The target is an HD domain-containing protein from Bacillota.

Target sequence: MDQLKNTNTLFHTNDYQNYLKKIETCEVNRPFCRHDIDHFLSVARIASIKTMEAGLNFSRDLIYTTALLHDIGRFVQYQDKTPHEIASHQLAIPLLKTLDYTDDQNNLILEAILNHRNPKAKGFSQIVYQSDKLSRACFCCPVETECDWSREKKNLTIVY

Starting binder sequence: SFEELVAESRRNIAERYRRNPSRRGSSERILARFAEKVRRMTPEEQRRQFAALEVYLDEHLPPD

The two are predicted to dock like this:
């Protein structure tokens, strides 16, 4: 069957598309790496590889839905300074109600969104955190030298 | 006032790096290029853009 049924349902939801457009508009003059569908899919793909490497059973649909939601609250942060992981968590709740996940799966997704910037995250949330960190191609970023991320945080070689 | 927004951003950068002034060069270069891109926008949009710039700088040029 469709391995990404919930992810595709989410992506084609009018509210989700509106949130993506709001982020794009806010970031039109952003000098650093942007938050767009290519970023979200990079996180999803890396998280899927890491899940397989660890022998874990998180479905691709669950992983991709989480990745597509994890930064969706970025435009709220630009408007009123709400941390984007909190805003993304808040926006994800009604979006998840239109999808086919169990309560346990919804809680797993929401926890990962809320903790996607937490270096001490465990389990599924840890995979999402690590994959988000690994998703940026700093090795070909045109503003890499102006970015003050630590050498450990930057991805200066290809690893996924 | 566009000039006031630029001056405010420059003051914020100076304060962010008060203890480490040698580290503010990247922020100042980014501000200069950013200001050029938003110069001809409406005053309302300029205010929104400069508010967003503060978020970008905090994320990529943290003041430690």
């Amino acid at each position: 069957m469709d391995q990404l049924k919930n992810t595709n349902t989410l992506f084609h939801t009018n509210d989700y598309q509106n949130y993506l457009k709001k982020i794009e508009t806010c970031e039109v003059n952003r000098p650093f790496c942007r938050h767009d569908i290519d970023h979200f899919l990079s996180v999803a793909r890396i998280a899927s590889i890491k899940t397989m490497e660890a022998g874990l059973n998180f479905s691709r649909d669950l992983i991709y839905t989480t990745a597509l939601l994890h930064d969706i609250g970025r435009f709220v942060q630009y408007q009123d300074k709400t941390p984007h992981e909190i805003a993304s968590h808040q926006l994800a709740i009604p979006l998840l109600k239109t999808l086919d996940y169990t309560d346990d799966q919804n809680n797993l997704i929401l926890e990962a969104i809320l903790n996607h910037r937490n270096p001490k995250a465990k389990g599924f949330s840890q995979i999402v955190y690590q994959s988000d960190k690994l998703s940026r191609a700093c090795f070909c970023c045109p503003v890499e030298t102006e970015c003050d991320w630590s050498r450990e945080k930057k991805n200066l070689t290809i690893v996924y | 006032s566009f000039e006031e927004l630029v001056a405010e951003s420059r003051r914020n950068i100076a304060e962010r790096y008060r203890r480490n002034p040698s580290r503010r060069g990247s922020s100042e270069r980014i501000l200069a290029r950013f200001a050029e891109k938003v110069r001809r926008m409406t005053p309302e949009e300029q205010r929104r853009q400069f508010a967003a710039l503060e978020v970008y700088l905090d994320e990529h040029l943290p003041p430690d």

All structures and binding changes described here are computational predictions, not laboratory measurements.

## Trial 1: Y56T

Problem: What follows from Y56T, which replaces an aromatic ring in binder helix 3 with a small polar side chain?

Solution: The swap is predicted to destabilize the complex greatly. Y56 hydrogen-bonds to the backbone of target C26 and rests against target R30, P31, F32 and Y78. With threonine, no reliable binding arrangement emerges, perhaps because this particular design depends on the ring's reach. The starting binder remains the parent sequence.

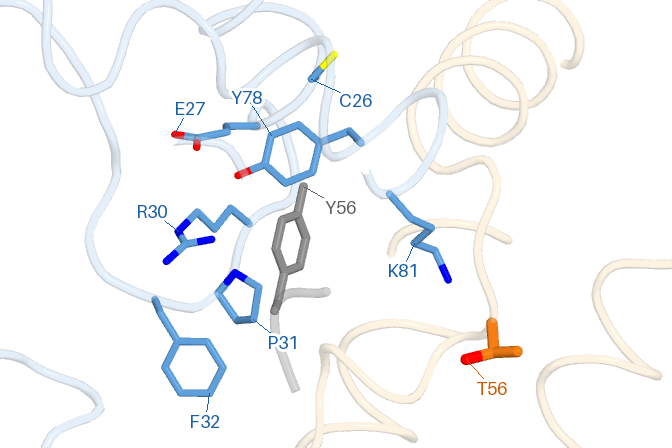
Y56T overlaid on the parent's pose near target C26, R30, P31, F32 and Y78, with the old side chain gray, the new one orange and target residues blue. These views use one predicted model apiece and draw its polar contacts as dashes; some don't hold up in repeat predictions, and the text doesn't count them.

## Trial 2: S26V

Problem: How does S26V, serine to valine in helix 2, affect the interaction?

Solution: The modelled interaction gets stronger. Both side chains touch target E146, and valine may cover that residue's carbon atoms better. Elsewhere, binder R23 settles against target D148 and binder Q49 gains hydrogen bonds to the target backbone at T25 and C26, while binder R29 and I30 lose contacts. V26 enters the parent sequence.

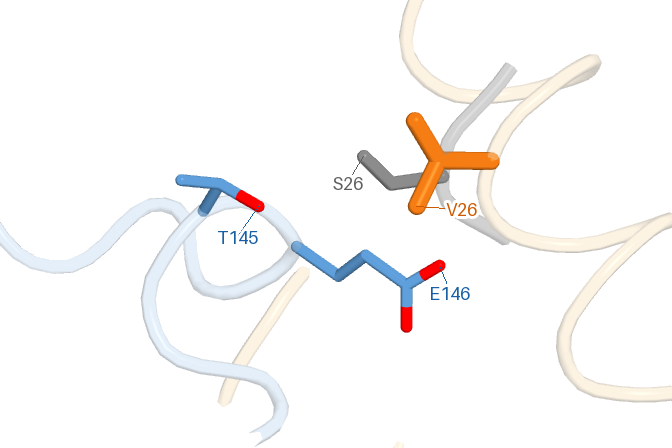
S26V beside target T145 and E146.

## Trial 3: E59N

Problem: E59N makes an acidic side chain in helix 3 shorter and neutral. What is the effect?

Solution: It is predicted to be highly deleterious. E59 forms salt bridges with target R30 and R74, plus a backbone hydrogen bond to target W149. Asparagine cannot supply the negative charge, which may explain why the variant has no dependable placement.

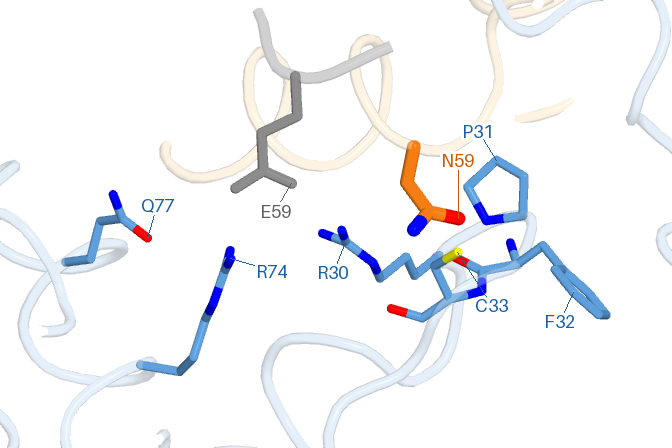
E59N overlaid on the parent's pose near target R30, R74 and Q77.

## Trial 4: R23K

Problem: What does R23K, exchanging one basic residue for another in helix 2, do?

Solution: The variant is expected to be a stronger binder. Lysine lies against target D148 and forms a salt bridge with it, just as arginine does, so the contacts do not explain the gain. The parent sequence now carries S26V+R23K.

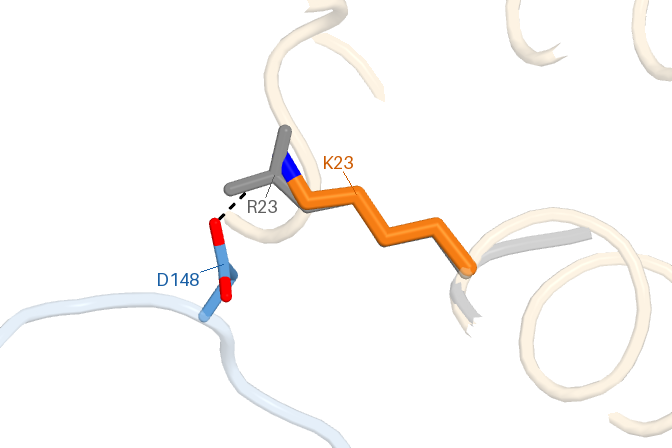
R23K next to target D148.

## Trial 5: E59G

Problem: What happens when E59G removes this helix 3 side chain?

Solution: The modelled interaction gets much weaker, and the binder's position becomes uncertain. Glycine offers nothing to pair with target R30 and R74, and its flexibility may also loosen the helix. E59 stays.

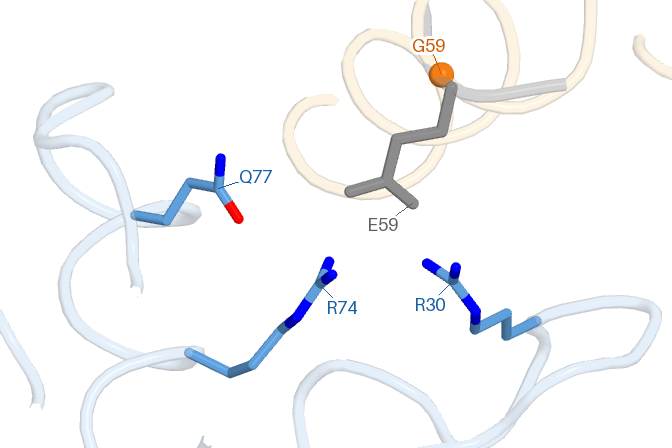
E59G superimposed on the parent's pose, with target R30, R74 and Q77.

## Trial 6: R33N

Problem: How does the design fare with R33N, arginine to asparagine in helix 2?

Solution: The swap is computed to be very unfavorable. R33 forms a salt bridge with target E146, whereas N33 makes no lasting contact, probably being too short as well as uncharged. Binder R29 picks up a bridge to E146, but binder I30 loses touch with it, and binder D64 approaches the like-charged target D148.

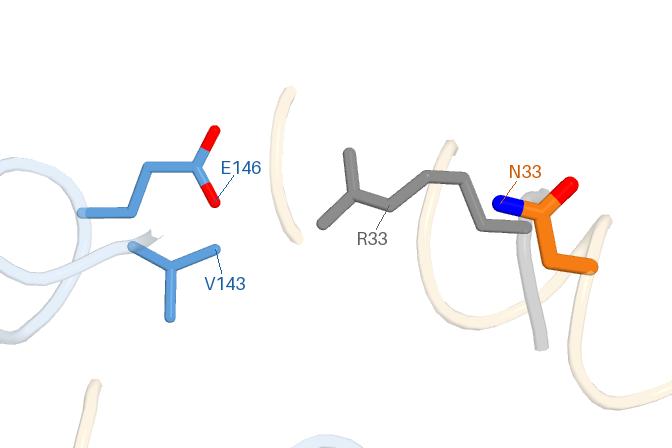
R33N with target V143 and E146.

## Trial 7: P62R

Problem: P62R puts arginine in the loop after helix 3. What results?

Solution: This swap is predicted to be deleterious. Proline and arginine both merely graze target D148, so the new charge finds no salt bridge. Binder K23 and H60 lose packing against target D148 and C33, respectively, while binder I30 and Y56 gain contacts. These mixed shifts leave the cause unclear.

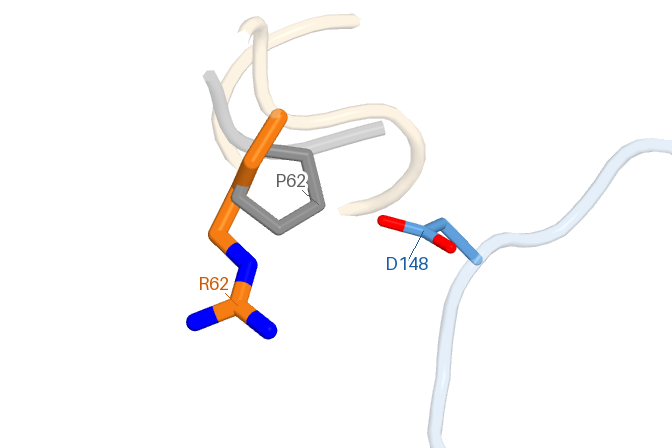
P62R near target D148.

## Trial 8: H60N

Problem: What is the effect of H60N, histidine to asparagine at the end of helix 3?

Solution: A far weaker binder is expected. H60 nestles against target C33, C147 and W149, and its backbone hydrogen-bonds to that of target D148. The variant cannot be placed reliably, suggesting that a small amide does not fill the space the ring occupies.

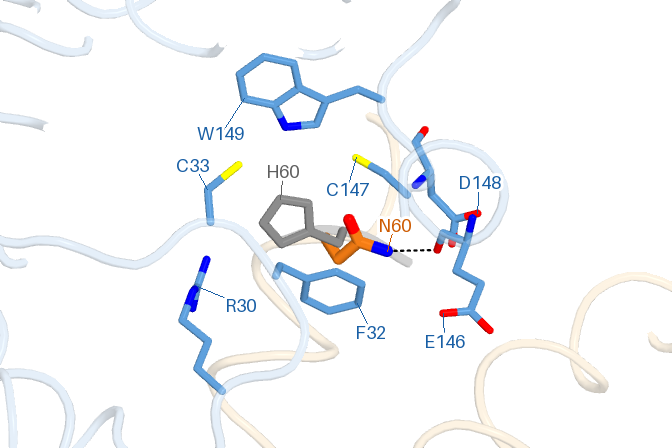
H60N among target C33, C147, D148 and W149.

## Trial 9: E59L

Problem: E59L replaces glutamate with a nonpolar residue of similar size. How does the complex respond?

Solution: Leucine is predicted to destabilize it severely, leaving no well-defined binding mode. Although leucine suits helices, it cannot form salt bridges with target R30 and R74, which points to charge as the missing ingredient.

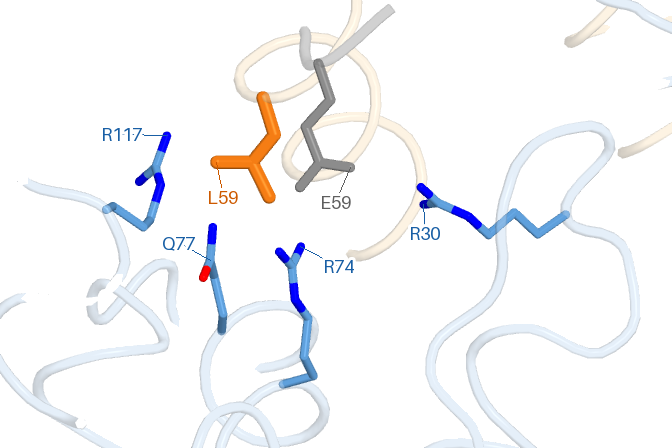
E59L with target R30, R74, Q77 and R117.

## Trial 10: Y56Q

Problem: What does Y56Q, tyrosine to glutamine in helix 3, bring?

Solution: The modelled interaction gets weaker. In the current parent sequence, Y56 leans on target R30 and P31, while Q56 keeps only R30. A flexible amide may cover this loop less well, even though binder I30 gains contact with target P31 and F32.

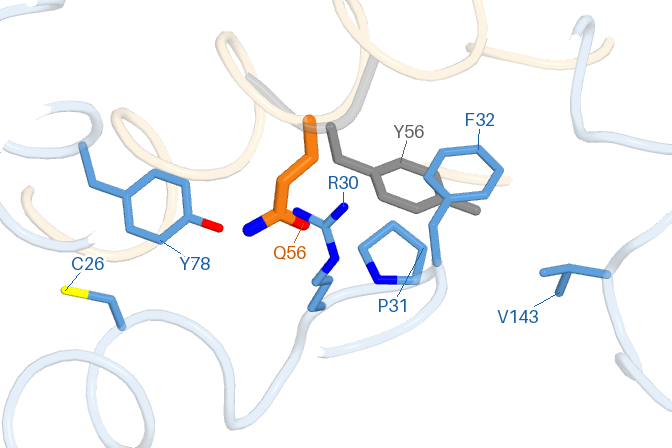
Y56Q facing target R30, P31, F32 and Y78.

## Trial 11: Q49F

Problem: Q49F introduces an aromatic ring into helix 3. What is the outcome?

Solution: It is computed to be strongly unfavorable, with no trustworthy placement of the binder. Q49 hydrogen-bonds to target N29 and the backbone of target T25. Phenylalanine's side chain can make neither bond and may be too bulky for this polar spot.

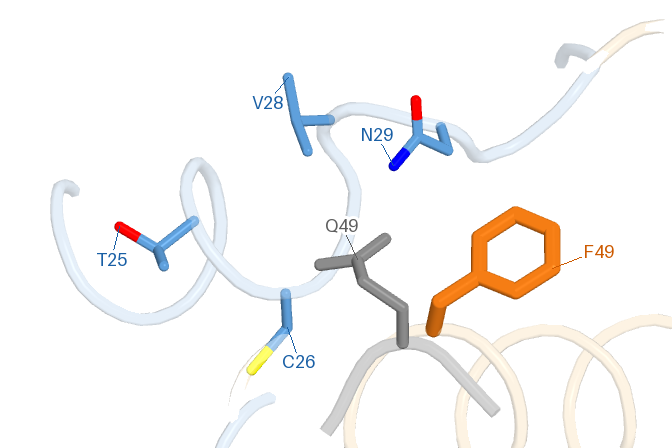
Q49F overlaid on the parent's pose beside target T25, C26, V28 and N29.

## Trial 12: Y56T

Problem: What does Y56T do in the current parent sequence?

Solution: Here it is predicted to stabilize the complex. T56 keeps tyrosine's contacts with target R30 and P31, adds target F32, and hydrogen-bonds to R30. Binder I30 and L53 also gain packing on this loop, so the smaller residue may permit a closer fit. The contrast with trial 1 shows a dependence on S26V+R23K, though neither swap can be credited alone. T56 joins the parent sequence.

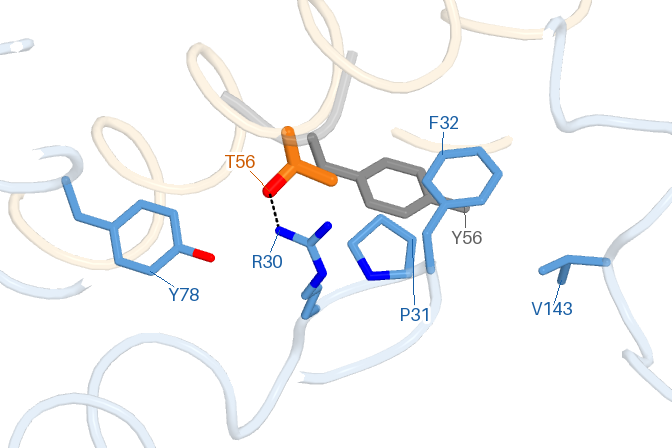
Y56T with target R30, P31, F32 and Y78.

## Trial 13: I30R

Problem: How does I30R, from nonpolar to basic in binder helix 2, turn out?

Solution: It is predicted to be very deleterious. The arginine keeps isoleucine's contacts with target P31 and F32 and trades packing against target E146 for a salt bridge. However, binder H60 loses its hydrogen bonds to target R30 and the D148 backbone. The longer, charged side chain may disturb more than its bridge repays.

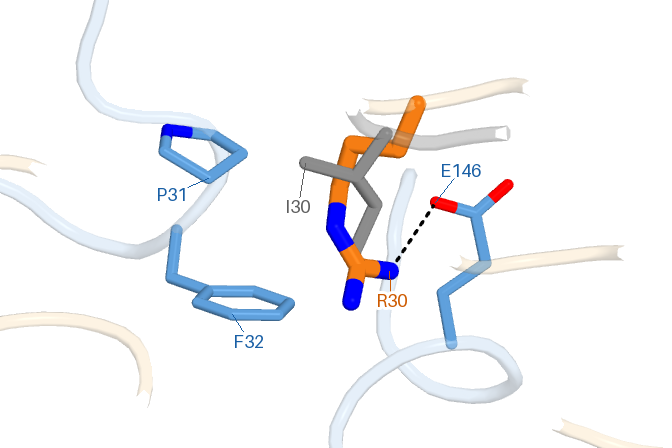
Binder I30R beside target P31, F32 and E146.

## Trial 14: E59L

Problem: What does E59L do with T56 present?

Solution: Once more, the modelled interaction gets far weaker. Leucine cannot reproduce glutamate's salt bridges to target R30 and R74, and no convincing arrangement is found. The need for an acid appears to hold in this background too.

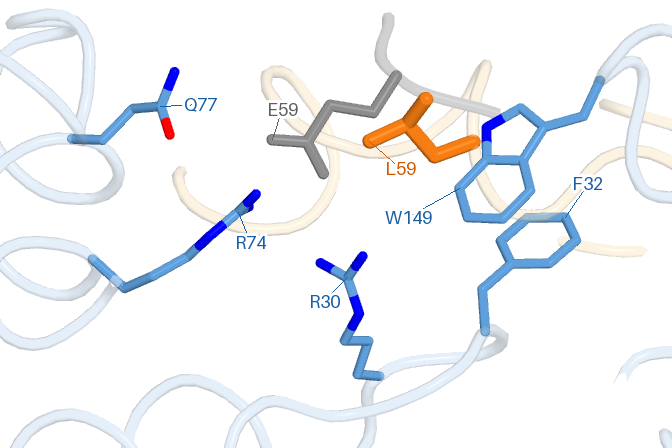
E59L superimposed on the parent's pose near target R30, R74 and W149.

## Trial 15: V26K

Problem: V26K places lysine in helix 2. What follows?

Solution: The variant is expected to be a much weaker binder. V26 sits against target E146, yet offering that acid a positive partner leaves the binder without a clear position. Lysine may be too long for a site that accommodates serine and valine.

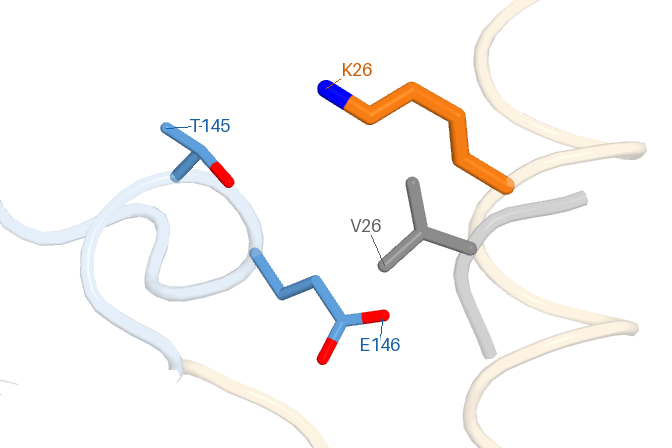
V26K overlaid on the parent's pose by target T145 and E146.

## Trial 16: K23N

Problem: What comes of K23N, lysine to asparagine in helix 2?

Solution: The swap is computed to be highly unfavorable, and the binding geometry becomes uncertain. Both lysine and arginine here touch target D148 and form a salt bridge with it, so losing their charge and reach is the likely cause. K23 stays.

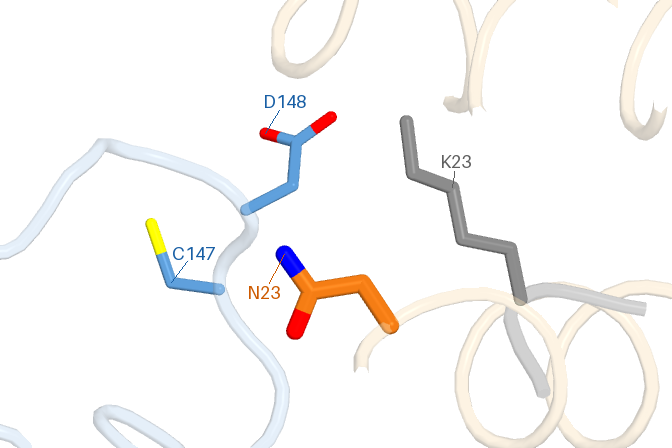
K23N near target C147 and D148.

## What this target wants

The best design carries R23K+S26V+Y56T and is expected to be a much stronger binder than the start, with a confidently modelled interface.

Final sequence: SFEELVAESRRNIAERYRRNPSKRGVSERILARFAEKVRRMTPEEQRRQFAALEVTLDEHLPPD

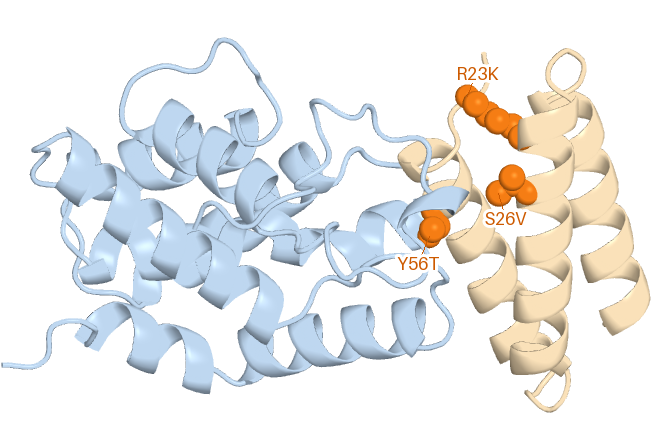
The whole final complex, with the target pale blue, the binder pale orange and side chains that differ from the start as orange spheres.

The predictions favor matched charges on binder helices 2 and 3: glutamate at 59 for target R30 and R74, arginine at 33 for target E146, and a basic residue at 23, preferably lysine, for target D148. They also favor nonpolar V26 and I30 against target E146, with I30 covering target P31 and F32, a hydrogen-bonding Q49 by target T25 and N29, and the H60 ring against target C147 and W149. Threonine is preferred at binder position 56 with S26V+R23K present, but not in the starting sequence.

They disfavor neutralizing binder positions 23, 33 or 59, putting long basic residues at 26, 30 or 62, placing an aromatic ring at 49, or substituting an amide at 56 or 60.